The target is a DUF3806 domain-containing protein from Mycobacteriales, with the sequence: MRSARPRPCCNPATLTQWLADRNEPHGYTCDALAAIERRLDEALADEHLGPMLGTEIALLLGQVLIATIDGARWTVWPNEHPVIRIGHTDLDVTEISDTYLYRHGEAPTTIVNQYRFTDGK

The starting binder is a nanobody (VHH) of 122 residues: QVQLVESGGGSAQPGGSLRLSCAVSGSTSNIAVMGWFRQAPGKQRELVARISVKDGSTNYADSVKGRFTISRDNGWNTVYLQSNSLKPEDSAVYYCNVVRKYSAWTPDEYYWGQGTQVTVSS

Folding the sequences together gives this model.
């Protein structure tokens, strides 16, 4: 198993600046994820952020997991696909973001909370 | 590239109906989502409806739920918006939108039509 960060431009800088411009939480926190979730329709309609939103939410979710969940880290599946590993579970943050945006998937904050309150794995 | 041509706009009375169409042509591989947005003068563009190509699931703005229906033909060459029970606040320019997704880690490609005007009289 190889460990790698997503490439290129691995920070959700567009999303965090967009939140900052609106006086919302914009750190690597669940509060920032909740802010974009409340404003999702506005973000999807934004000509600059909208096209980036799938990637930017995936990056923010990954960084929040690392910041919040002990032992969470980036790792790489075969074909160089970055995921977040927590214990024995790999989270495909890009699939989570895509299903949330377009296919009624679980909200990123709900995903974080599933792991935040788990002891012992 | 993707080309989008909207049609079906026009004037309606309150309670009336219009059916918007968006013809989709060009490089249509990797289309993930098709949808409709609208923008009234002096307001921000807002999502109206979208449909996922992968599984056909739909999402609607609260303001149009139960009144508007997004659909498509079998080949995904045309996406429709059936707009029923029209209200004056539905008056806007309606834009077709297509999202192409090549990679999980690159920006999506948004494509927009020129827009079609919908006007519901007061």
């Amino acid at each position: 198993m190889r460990s790698a960060r997503p490439r290129p431009c691995c920070n959700p800088a567009t999303l965090t600046q967009w939140l900052a411009d609106r006086n919302e939480p914009h750190g690597y926190t669940c509060d920032a994820l909740a802010a974009i979730e409340r404003r999702l329709d506005e973000a999807l309609a934004d000509e600059h952020l909208g096209p980036m939103l799938g990637t930017e939410i995936a990056l923010l979710l990954g960084q929040v997991l690392i910041a919040t969940i002990d032992g969470a880290r980036w790792t790489v599946w075969p074909n160089e696909h970055p995921v977040i590993r927590i214990g024995h579970t790999d989270l495909d943050v890009t699939e989570i973001s895509d299903t949330y945006l377009y296919r009624h998937g679980e909200a990123p904050t709900t995903i974080v909370n599933q792991y935040r309150f788990t002891d012992g794995k | 590239q993707v080309q989008l041509v909207e049609s079906g706009g026009g004037s309606a009375q309150p309670g009336g109906s219009l059916r918007l169409s968006c013809a989709v042509s060009g490089s249509t591989s990797n289309i993930a989502v098709m949808g409709w947005f609208r923008q009234a003068p002096g307001k921000q563009r807002e999502l109206v409806a979208r449909i996922s190509v992968k599984d056909g699931s739909t999402n609607y703005a609260d303001s149009v739920k139960g009144r508007f229906t997004i659909s498509r033909d079998n080949g995904w060459n045309t996406v429709y918006l059936q707009s029923n029970s029209l209200k004056p606040e539905d008056s806007a320019v309606y834009y077709c939108n297509v999202v192409r997704k090549y990679s999980a880690w690159t920006p999506d490609e948004y494509y927009w039509g020129q827009g079609t005007q919908v006007t519901v009289s007061s």

Residues are numbered sequentially along each chain, not by an antibody scheme. Every structure here, and every verdict on whether a change strengthens, weakens or preserves binding, is computed rather than measured.

The site is mostly helical. The nanobody's framework residues F37 and L47 lie against target D41, L44 and A45, while CDR1 and CDR2 meet the target stretch from L101 to H104. CDR3 runs past target P51 and sets its W105 among target residues that include L59, W74 and P82. Each round alters the working design, the best binder so far, which at first is the starting sequence.

The first round evaluates S52D in CDR2, and the resulting nanobody is predicted to bind more loosely than the working design. The serine only grazes target Y102 and R103. An aspartate might seem a natural partner for that arginine, but the variant cannot be placed reliably on the target. One possibility is that the spot is too confined for a charged group, which is costly to strip of water. S52 stays.

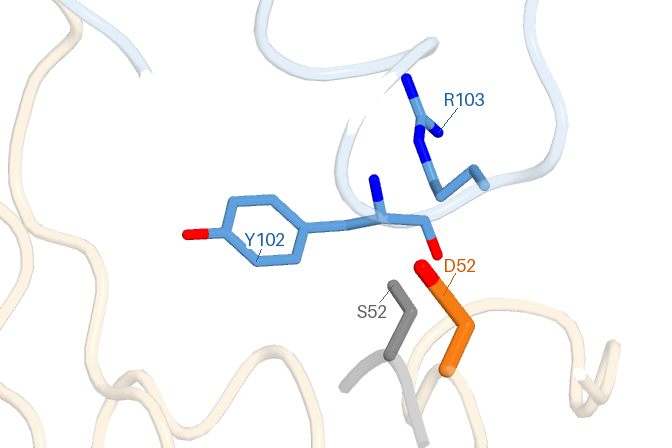
S52D is shown beside target Y102 and R103, with the old side chain in gray, the new one in orange and target residues in blue. The close-ups each come from a single predicted structure, whose polar contacts are dashed; a bond that most other predictions lack is treated as absent in the text.

Once K101G is introduced in CDR3, the nanobody becomes a weaker binder in the prediction. The lysine rests against target D98, an acidic residue that complements its charge. Glycine removes that side chain and frees the loop's backbone, and either effect could contribute, though the variant gives no dependable pose to check. The lysine is kept.

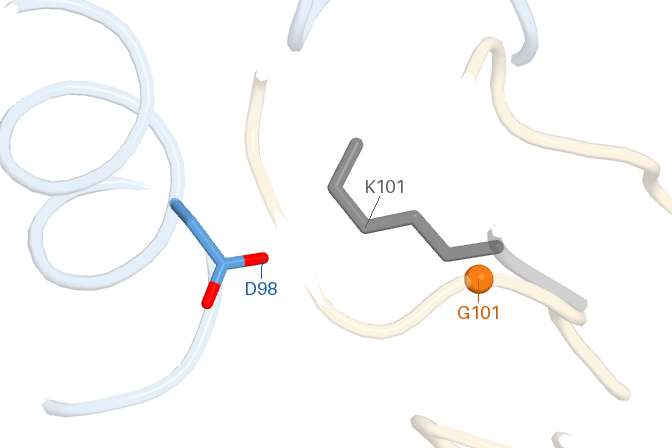
K101G is shown near target D98, with the variant laid onto the earlier design's pose.

Following A32V in CDR1, the complex shows improved predicted binding. The alanine has no consistent contact with the target, whereas the valine reaches target Y102. Its extra methyl groups probably fill a gap beside the aromatic ring, adding nonpolar contact with little flexibility to lose. A32V enters the working design.

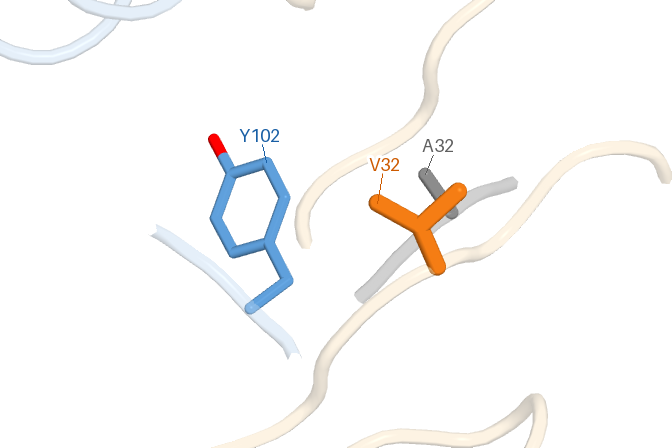
A32V is shown with target Y102.

The next round evaluates R50I, D55M and S57D together in CDR2, and the result is a far looser predicted binder. In the working design, R50 lies against target L44 and hydrogen bonds to the backbone of target L101, while D55 and S57 rest on target R103 and H104, respectively. The variant has no trustworthy pose. An isoleucine side chain cannot supply the arginine's hydrogen bond, but the loss cannot be assigned to any one of the three substitutions. All are dropped.

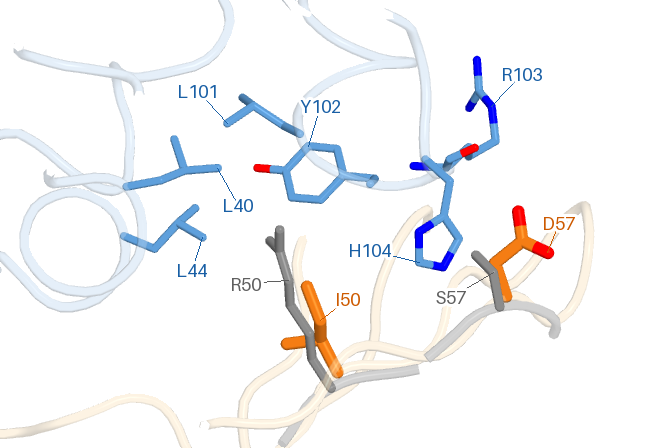
S57D and R50I are shown with target L40, L44 and L101 through H104.

Once S29F is made in CDR1, the nanobody is expected to become a much weaker binder. The serine makes no lasting contact with the target, and no convincing complex emerges with phenylalanine, so contacts do not explain the result. The bulky ring may disturb the loop's shape, though that is conjecture. S29 is retained.

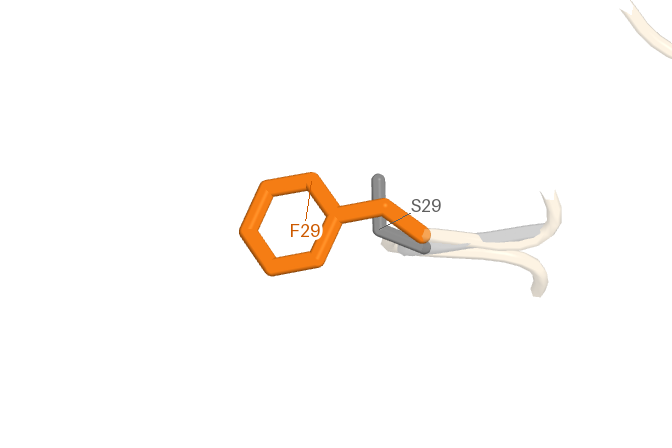
S29F is shown laid onto the earlier design's pose, with no target residue close enough to draw.

Following V33A, also in CDR1, the modelled complex shows impaired binding. Both side chains touch target Y102, but alanine offers the ring less surface. Elsewhere, binder Q44, R45 and P107 pick up contacts with target E42, A45 and M52, while binder S57 leaves target H104. The new contacts apparently do not make up for the thinner packing around target Y102 and H104, and the valine stays.

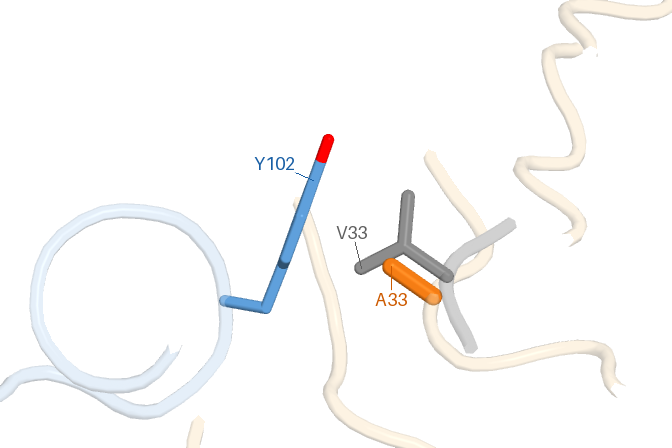
V33A is shown with target Y102.

It is S57A in CDR2 that is evaluated next, and this nanobody is predicted to bind more tightly than the working design. Alanine sits against target H104 just as serine does, and binder Y110 even loses its hydrogen bond to the backbone of target L44. The contacts thus offer no clear reason for the gain, although a nonpolar group may suit the histidine ring better than a hydroxyl does. S57A is carried forward alongside A32V.

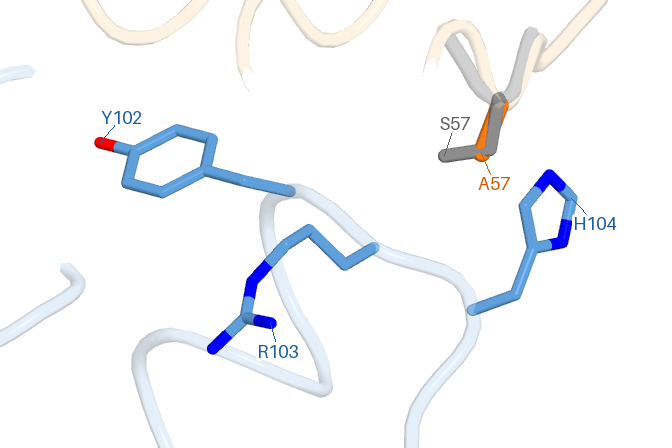
S57A is shown with target Y102, R103 and H104.

Once A104P is introduced in CDR3, predicted binding becomes neither tighter nor weaker. Proline keeps the alanine's contact with target T94, and adds contact with target H81 and a backbone hydrogen bond to target T55. Next door, binder W105 trades target A58 for H81. The loop seems to accommodate the ring without profiting from it, a reminder that added contacts need not mean a better design. The working design keeps A104.

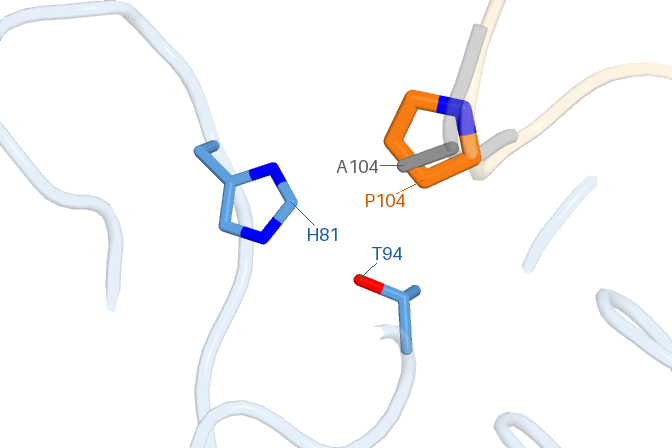
A104P is shown with target H81 and T94.

Following D108P in CDR3, the computed binding is impaired. The aspartate lies against target P51, shares a backbone-to-backbone hydrogen bond with it, and also hydrogen bonds to target Y102. Proline merely brushes those residues. It has no backbone NH and restricts the chain's geometry, either of which could break the backbone pairing. Binder V99 and K101 gain contact with target Y102 and binder A104 shifts from target T94 to E95, while binder D55 and W105 lose target R103 and T55. The substitution is discarded.

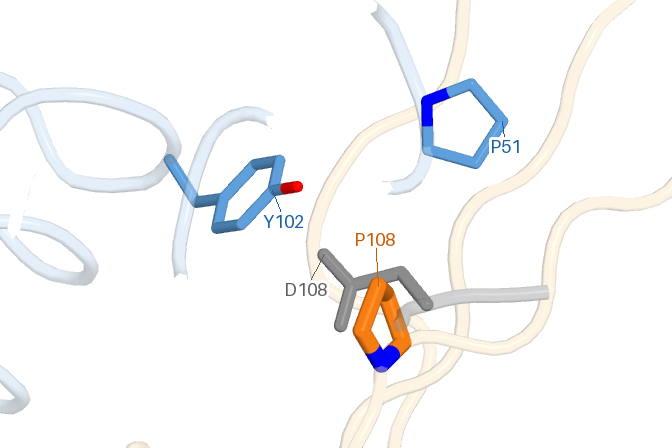
D108P is shown with target P51 and Y102.

The next round evaluates D108A at the same position, and the resulting binder is predicted to be far tighter than the working design. Alanine gives up the hydrogen bond to target Y102 but preserves both the packing and the backbone bond with target P51. Binder V99 now meets target Y102 and binder Y110 regains its bond to the backbone of target L44, although binder K101 leaves target D98. Taken with the proline result, this suggests that the backbone interaction is what matters, and that the carboxylate costs more to bury than its hydrogen bond repays. D108A joins the working design.

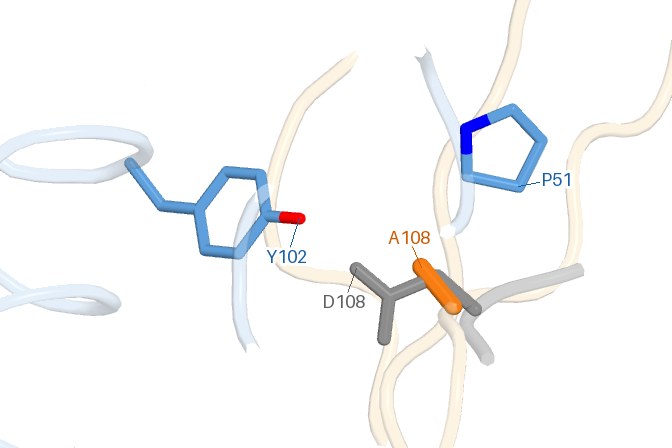
D108A is shown with target P51 and Y102.

Once R50Y, S52G and D55N are introduced in CDR2, the nanobody becomes a much weaker predicted binder. Beforehand, R50 and S52 hydrogen bond to the target backbone at L101 and Y102, R50 also touches target L44, and D55 leans on target R103. Afterwards, the binding arrangement is too uncertain to read. Losing the bonds to the target backbone is a plausible cause, but the individual effects cannot be separated. None of the three is kept.

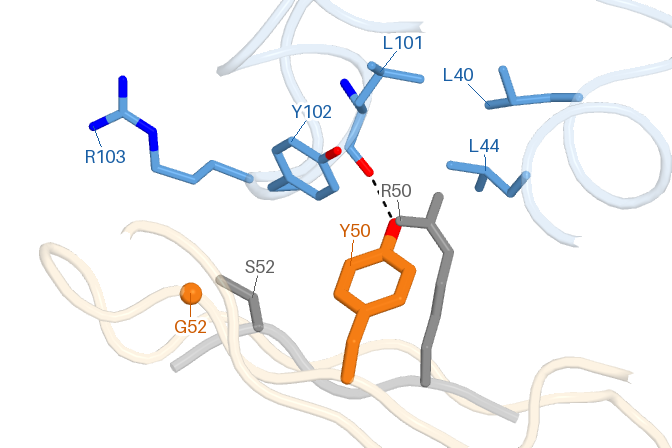
R50Y and S52G are shown with target L40, L44, L101, Y102 and R103.

Following W105L in CDR3, the complex is expected to show impaired binding. Tryptophan spans target P8, A58, L59, W74, P82, V93 and T94, and hydrogen bonds to the backbone of P82. Leucine reaches only target H81 and T94. Although hydrophobic, it is probably too small for this largely nonpolar pocket, and its side chain has no hydrogen bond donor. New contacts from binder K101 and A104 around target D98 do not appear to compensate, so W105 stays.

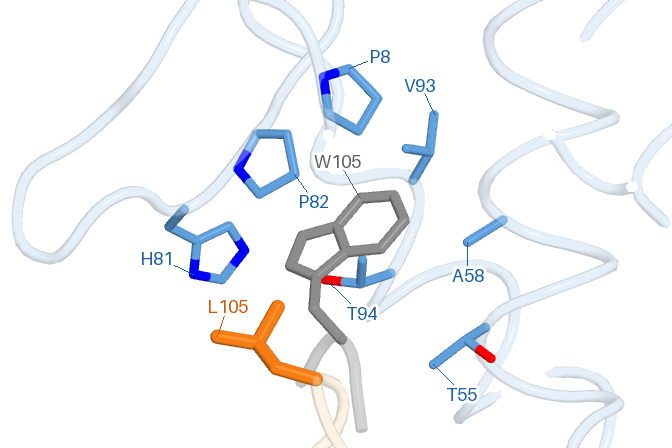
W105L is shown among target P8, T55, A58, H81, P82, V93 and T94.

Under evaluation next are D55E and T58S in CDR2 with A104L in CDR3, and the resulting binder is computed to be far looser. Binder position 55 still touches target R103, and position 58 still skims target H104. The leucine extends beyond target T94 to the acidic E95 and D98, poor company for a greasy side chain. Binder K101 gains target Y102, but binder K54 loses target R103 and W105 loses target W74 and V93. The leucine may be levering the tryptophan out of its pocket, though no variant tests it alone. The working design is unchanged.

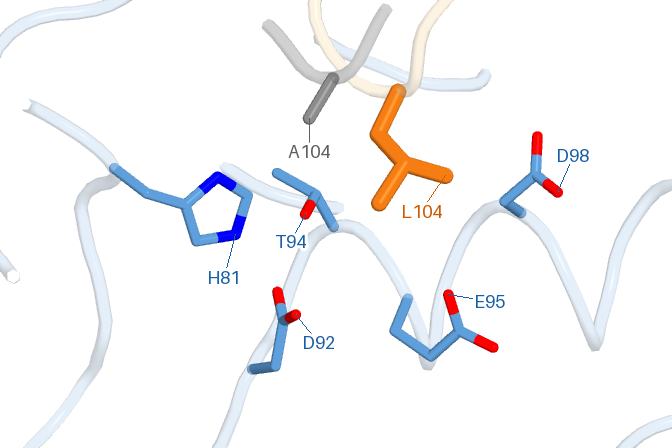
A104L is shown with target H81, D92, T94, E95 and D98.

Once V32A in CDR1 is combined with T106S and A108D in CDR3, the nanobody becomes a much weaker binder in the model. Binder position 32 loses target Y102, as do binder V99 and the hydrogen bond from S52. The aspartate keeps the backbone bond and packing with target P51, and either residue at 106 only glances off target T55. Two of these substitutions reverse gains seen individually, which probably explains the decline and leaves the effect of T106S unknown. The set is rejected.

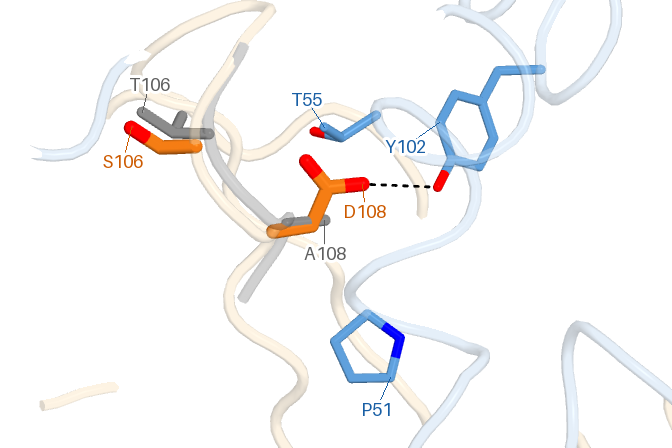
A108D and T106S are shown with target P51, T55 and Y102.

Following A57W in CDR2 with V99T and T106S in CDR3, the complex shows improved predicted binding. Where alanine touches only target H104, tryptophan spreads across target Y102, R103 and H104 and hydrogen bonds to the histidine. T99 maintains the valine's contact with target Y102, and S106 remains at the fringe of target T55. Binder K101 returns to target D98, and P107 meets target M52. The broad indole ring is the most visible change, but the gain belongs to the three substitutions as a group, and all are adopted.

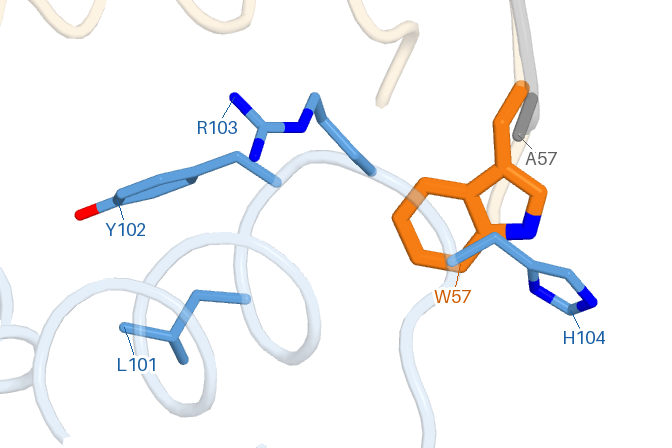
A57W is shown with target L101, Y102, R103 and H104.

This working design is the best overall, differing from the start by A32V, S57W, V99T, T106S and D108A. It is predicted to bind far better than the starting nanobody, and its interface is modelled with confidence.

Its sequence is: QVQLVESGGGSAQPGGSLRLSCAVSGSTSNIVVMGWFRQAPGKQRELVARISVKDGWTNYADSVKGRFTISRDNGWNTVYLQSNSLKPEDSAVYYCNVTRKYSAWSPAEYYWGQGTQVTVSS

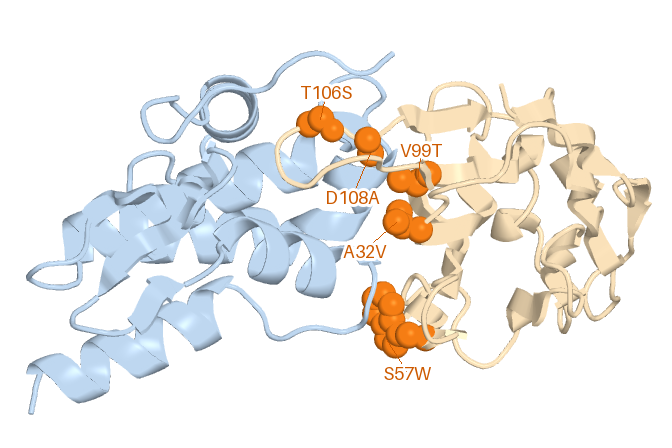
The whole final complex is shown with the target in pale blue, the binder in pale orange and the side chains that differ from the start as orange spheres.

For this target, the predictions favor a binder that surrounds target Y102 and its neighbors while filling the pocket by target L59, W74 and P82. That pocket prefers tryptophan to leucine at binder position 105. Against the tyrosine, valine does better than alanine at both 32 and 33. Position 57 prefers alanine to serine, and takes tryptophan well in the company of T99 and S106. Position 108 does best with a small, uncharged residue that can keep the backbone bond to target P51.

The predictions also favor retaining binder R50 and S52, which hydrogen bond to the target backbone, and K101, which forms a salt bridge with target D98 in the best design. Alanine and proline serve about equally at 104. Binder F37, L47 and Y110 cover the region from target D41 to P51, but alternatives there are untested. The changes to avoid on this computed evidence are aspartate at 52 or 108, proline at 108, glycine at 101 and phenylalanine at 29. Replacing R50 or putting leucine at 104 also looks risky, although both were tried only alongside other substitutions.